Interviewer: The target is a STAS/SEC14 domain-containing protein from Streptomycetaceae: MTTELDRDDFGRITHDPATGRLELEWFESTANMTDQDFRRSLDRLAELAEEHRPRHVVIDVTLFGFAPGPDTAHWREETIIPRYNDAGIEKFGFVMPPGSPPSGEPVPEPGADFPTGWFASRAALEAWLKQP

The starting antibody Fv, numbered sequentially along each chain, is: VH: QVQLVQSGAEVKKPGASVKVSCKASGYDVTKHLMNWVRQAPGQGLEWMGNIKFYNGDTNYNEKFKNRVTMTRDTSTSTVYMELSSLRSEDTAVYYCAREVRLYLDYWGQGTLVTVSS VL: DIVMTQSPDSLAVSLGERATINCKSSQSLYFKEFNQDLLTWYQQKPGQPPKLLIYWASTRYSGVPDRFSGSGSGTDFTLTISSLQAEDVAVYYCQNGLDGTRTFGGGTKVEIK

Designer: All structures and outcomes here are computed predictions, plausible but unconfirmed by measurement.

Interviewer: What happens with heavy-chain R101Q plus light-chain K32F and F34L?

Designer: The variant is predicted to bind better and becomes the parent sequence. In CDR-H3, Arg101 lay against target Pro97, whereas Gln101 hydrogen-bonds to the backbone of target Thr62 and Phe64 and touches Leu63. In CDR-L1, Phe32 gives up lysine's salt bridge to target Glu109, but removes a positive charge beside target Arg76 and reaches Phe94. Leu34 keeps target Val61 and trades Phe64 for Pro97. Any of these changes could contribute.

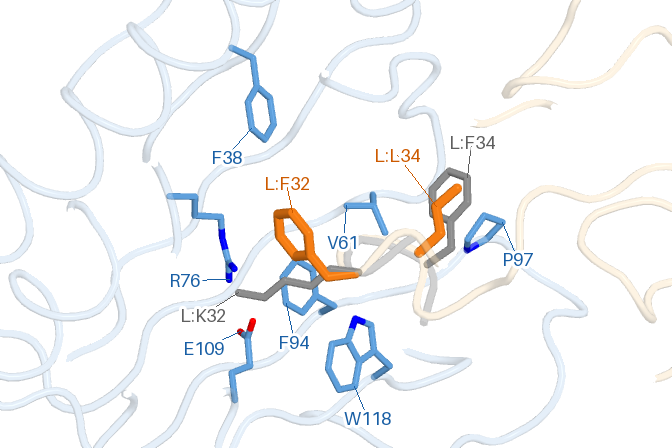
Light-chain K32F and F34L near target Val61, Arg76, Phe94 and Pro97, with old side chains gray, new ones orange and target residues blue. Throughout, dashed lines are the polar contacts of just the one model drawn; some don't hold up in repeat predictions, and the text doesn't count them.

Interviewer: And light-chain L34R?

Designer: Predicted affinity falls. Arginine hydrogen-bonds to the backbone of target Phe64 but loses leucine's contacts with Val61 and Pro97. Some contacts appear elsewhere, while heavy-chain Thr30, Lys52 and Gln101 lose hydrogen bonds. A charged group may fit this nonpolar patch poorly.

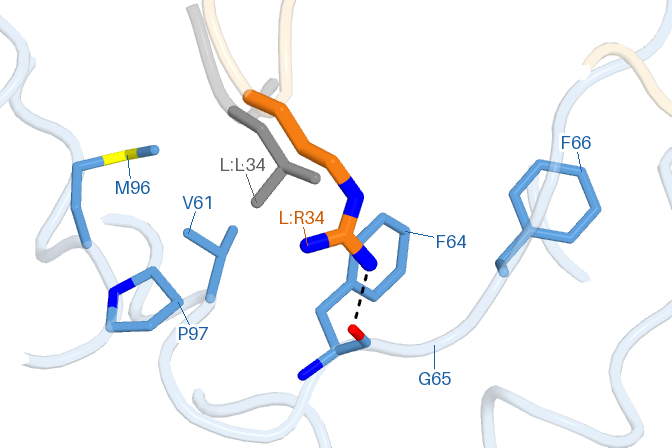
Light-chain L34R with target Val61, Phe64 and Pro97.

Interviewer: What does heavy-chain Q101I do?

Designer: It ranks far worse. Isoleucine's side chain cannot make glutamine's hydrogen bonds to the backbone of target Thr62 and Phe64, and it finds no lasting contact instead. Heavy-chain Leu102, next door, also loses target Gly65. This stretch of target loop seems to need a polar partner.

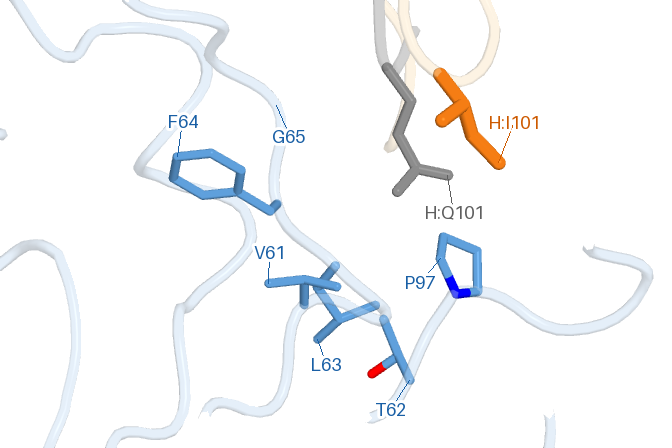
Heavy-chain Q101I beside target Thr62, Leu63 and Phe64.

Interviewer: How about glutamine in CDR-L1, with light-chain F32Q?

Designer: That is predicted to impair binding severely. Glutamine hydrogen-bonds to target Arg76 and Glu109, but the ring's packing against Arg76 and Phe94 goes, as does the backbone hydrogen bond to target Trp118. Polar groups must shed water to pair up, so the new bonds probably repay little of that loss.

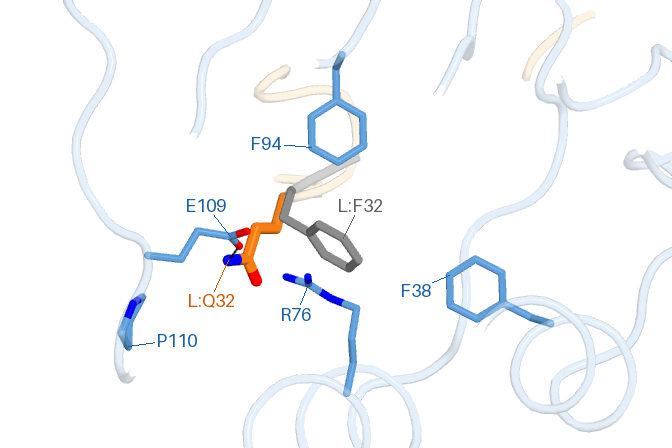
Light-chain F32Q among target Arg76, Phe94 and Glu109.

Interviewer: Back in CDR-H3, what about heavy-chain L102A?

Designer: Predicted affinity drops sharply. Leucine covers target Gly65, Phe66 and Ala67, while alanine only grazes Ala67. Heavy-chain Gln101 also loses its bond to target Thr62, and light-chain Leu34 leaves target Val61. The larger side chain may both cover this loop and steady its neighbors.

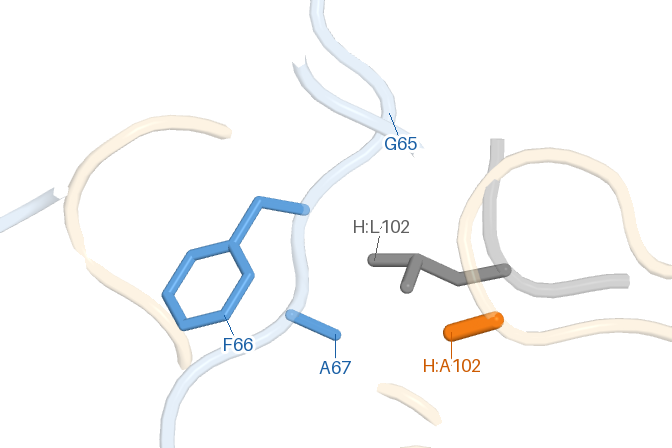
Heavy-chain L102A with target Gly65, Phe66 and Ala67.

Interviewer: Suppose heavy-chain K31S is combined with light-chain F32I and L98Y.

Designer: The variant is inferior by the score. Heavy-chain Ser31 keeps target Glu28 but loses Ser29. Light-chain Ile32 retains the backbone bond to target Trp118, yet touches Glu109 instead of Arg76 and Phe94. In CDR-L3, Tyr98 settles against target Ala67, which leucine only brushed. Losing the ring at light-chain 32 may matter, but these changes cannot be separated.

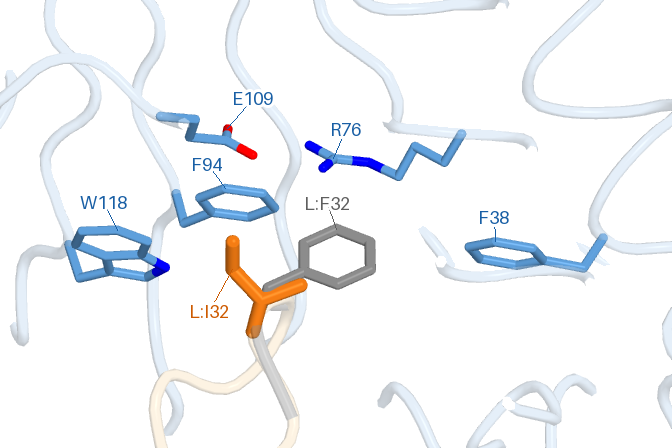
Light-chain F32I with target Arg76, Phe94, Glu109 and Trp118.

Interviewer: What follows from heavy-chain L33T, in CDR-H1?

Designer: It is predicted to bind much worse. Leucine rests on target Ala31, which the shorter, more polar threonine hardly reaches. Heavy-chain Lys52 also loses its hydrogen bonds to the backbone of target Asn32 and Met33, suggesting that leucine helps hold this region in place.

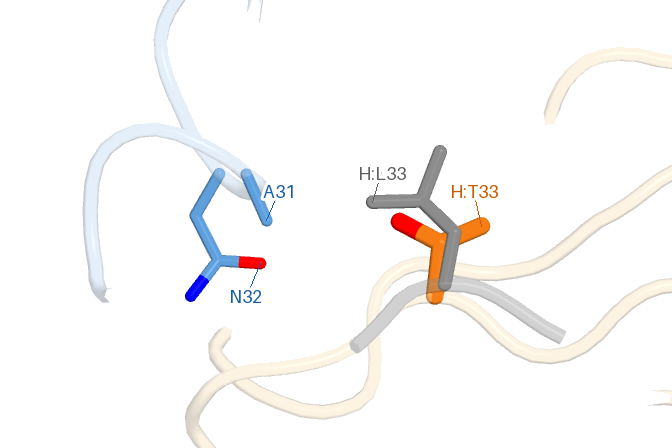
Heavy-chain L33T near target Ala31 and Asn32.

Interviewer: And light-chain Q36L, in CDR-L1?

Designer: Predicted affinity rises, and the change joins the parent sequence. Its own contacts explain little: glutamine skims target Met96 and Pro101, and leucine skims only Pro101. Elsewhere, light-chain Phe32 gains target Pro68, and light-chain Thr59 hydrogen-bonds to the backbone of target Gly99. Leucine may suit the nonpolar surroundings or shift the loop slightly.

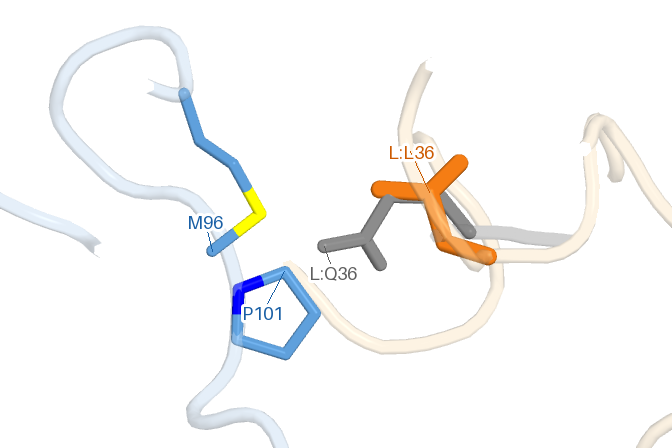
Light-chain Q36L beside target Met96 and Pro101.

Interviewer: How does heavy-chain L102V compare?

Designer: It ranks worse than the new parent sequence. Valine only brushes target Gly65 and Ala67 and misses Phe66, all of which leucine covers. The contacts just gained by light-chain Phe32 and Thr59 disappear too. Together with alanine, this suggests that being hydrophobic is insufficient without leucine's reach.

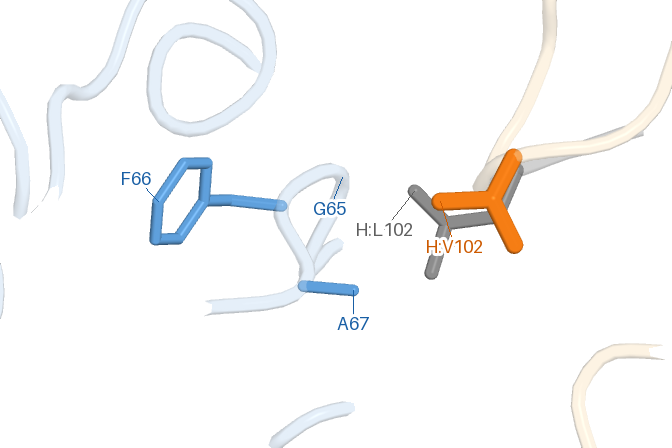
Heavy-chain L102V with target Gly65, Phe66 and Ala67.

Interviewer: What about light-chain F31M?

Designer: This is predicted to improve binding, so it enters the parent sequence. Methionine keeps phenylalanine's contacts with target Phe64 and Ala67 but releases Pro68. Meanwhile, light-chain Phe32 moves from target Phe38, Pro68 and Ala73 to Phe94, Glu109 and Trp118. Perhaps the flexible methionine lets the neighboring ring seat itself better.

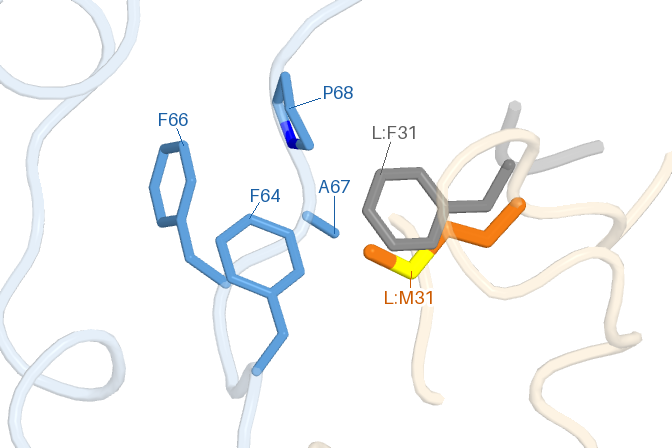
Light-chain F31M near target Phe64, Ala67 and Pro68.

Interviewer: Take heavy-chain Q101R with light-chain E33Q and L34W.

Designer: The combination ranks far worse. Heavy-chain Arg101 returns to target Pro97, abandoning glutamine's bonds to the target backbone. Light-chain Gln33 trades target Pro68 for Val61 and Phe94, while light-chain Trp34 adds target Phe64, Met96 and a bond to the Val61 backbone. Light-chain Phe32 slips back to its previous position. The extra packing evidently does not compensate, though no single change can be blamed.

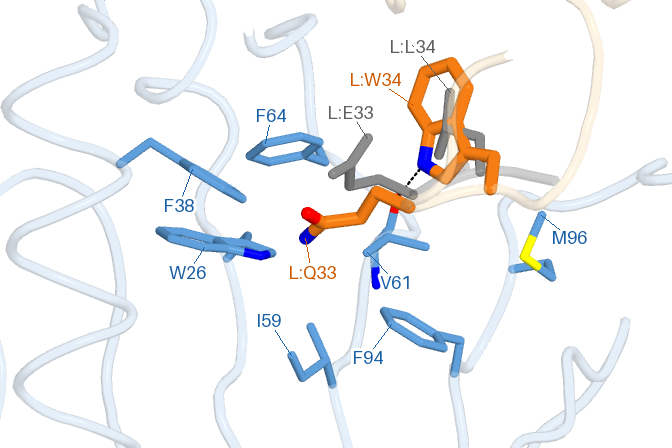
Light-chain E33Q and L34W among target Phe38, Val61, Phe64, Phe94 and Met96.

Interviewer: What does light-chain L38F do at the end of CDR-L1?

Designer: Predicted affinity falls steeply. Leucine has only a glancing contact with target Ala67, and phenylalanine holds none. Light-chain Trp56 gains target Ser100, and heavy-chain Lys31 loses target Ser29. These small shifts do not explain so large a drop; the ring might crowd the antibody's own loops.

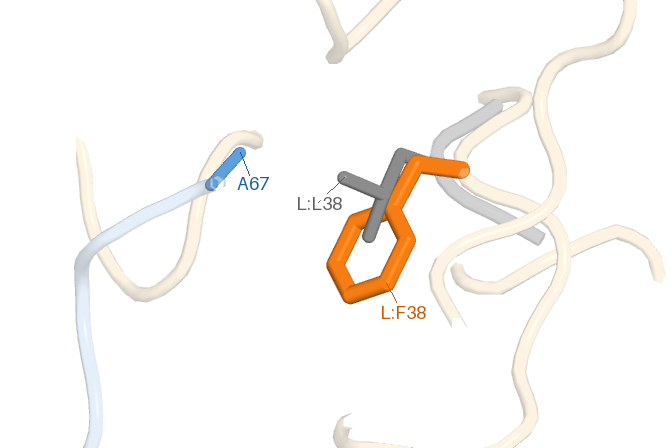
Light-chain L38F near target Ala67.

Interviewer: And heavy-chain Q101V alongside light-chain T59S and L98W?

Designer: That variant is markedly inferior by the score. Light-chain Ser59 hydrogen-bonds to the backbone of target Gly99, which threonine was only skimming, and light-chain Trp98 reaches target Pro70 instead of brushing Ala67. Heavy-chain Val101 merely grazes target Phe64, without glutamine's hydrogen bonds. The isoleucine result makes that loss a likely cause, although it is not isolated here.

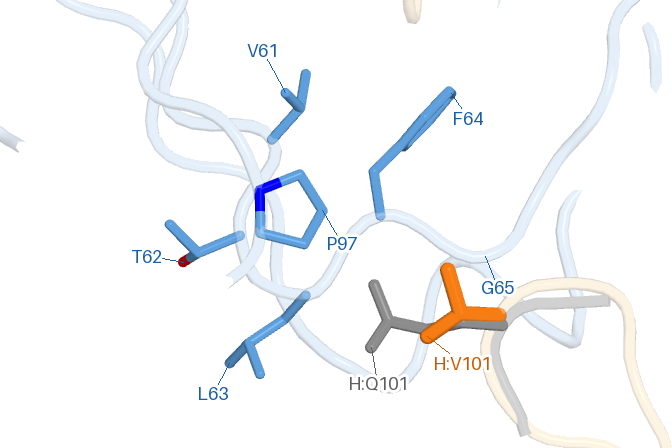
Heavy-chain Q101V beside target Thr62, Leu63 and Phe64.

Interviewer: How does heavy-chain H32G fare in CDR-H1?

Designer: It is predicted to bind worse. Histidine hydrogen-bonds to target Glu28, whereas glycine makes only faint contact with target Ala31 and Asn32. Losing that bond probably accounts for the decline, and glycine may also loosen the loop.

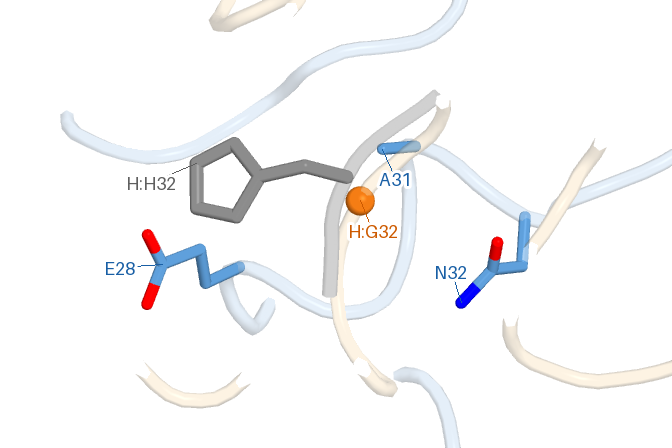
Heavy-chain H32G with target Glu28, Ala31 and Asn32.

Interviewer: What about light-chain N35W, L36I and S58I together?

Designer: They are predicted to impair binding greatly. Trp35 still touches target Trp118 but lacks asparagine's hydrogen bond to target Ser103. Ile36 keeps target Pro101 and loses Met96, which leucine reaches in this parent sequence. In CDR-L2, Ile58 makes firmer contact with Pro101 than serine did. Light-chain Phe32 and Glu33 both lose their backbone bonds to Trp118, suggesting that the changes jointly displace CDR-L1.

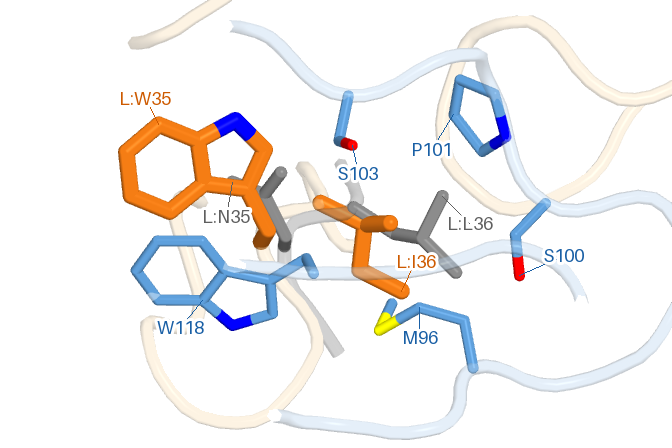
Light-chain N35W and L36I near target Met96, Pro101, Ser103 and Trp118.

Interviewer: Which design comes out best overall?

Designer: The one carrying heavy-chain R101Q and light-chain F31M, K32F, F34L and Q36L. It is predicted to bind far better than the start, with a confidently modelled interface. Its sequence is: VH: QVQLVQSGAEVKKPGASVKVSCKASGYDVTKHLMNWVRQAPGQGLEWMGNIKFYNGDTNYNEKFKNRVTMTRDTSTSTVYMELSSLRSEDTAVYYCAREVQLYLDYWGQGTLVTVSS VL: DIVMTQSPDSLAVSLGERATINCKSSQSLYMFELNLDLLTWYQQKPGQPPKLLIYWASTRYSGVPDRFSGSGSGTDFTLTISSLQAEDVAVYYCQNGLDGTRTFGGGTKVEIK

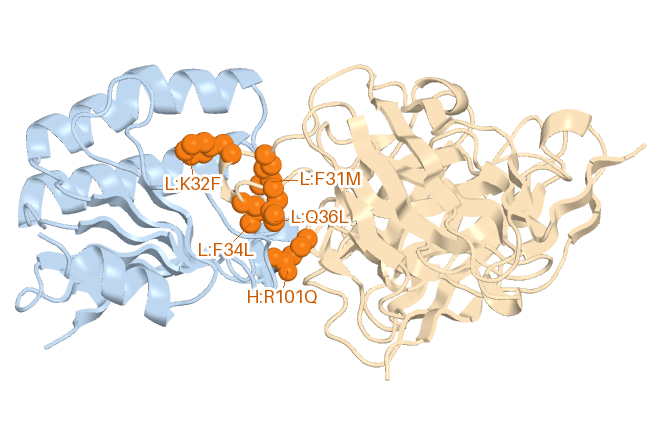
The whole final complex, with the target pale blue, the antibody pale orange and side chains that differ from the start as orange spheres.

Interviewer: So what does this target want from a binder?

Designer: On the heavy chain, the predictions favor glutamine at 101 to hydrogen-bond with the backbone of target Thr62 and Phe64, and leucine at 102 to cover target Gly65 through Ala67. They also favor heavy-chain Leu33 against target Ala31, and heavy-chain His32 as a hydrogen-bond partner for target Glu28.

On the light chain, they favor a largely nonpolar CDR-L1: flexible methionine at 31, an aromatic ring at 32 beside target Arg76, Phe94 and Trp118, and leucines at 34 and 36. The best design also keeps that loop's backbone bonds to target Trp118 and the bond from light-chain Asn35 to target Ser103.

The predictions argue against nonpolar replacements for heavy-chain Gln101, shortening heavy-chain Leu33 or Leu102, glutamine at light-chain 32, arginine at light-chain 34 and phenylalanine at light-chain 38. A new contact tends not to help when it costs the ones already holding the loops in place.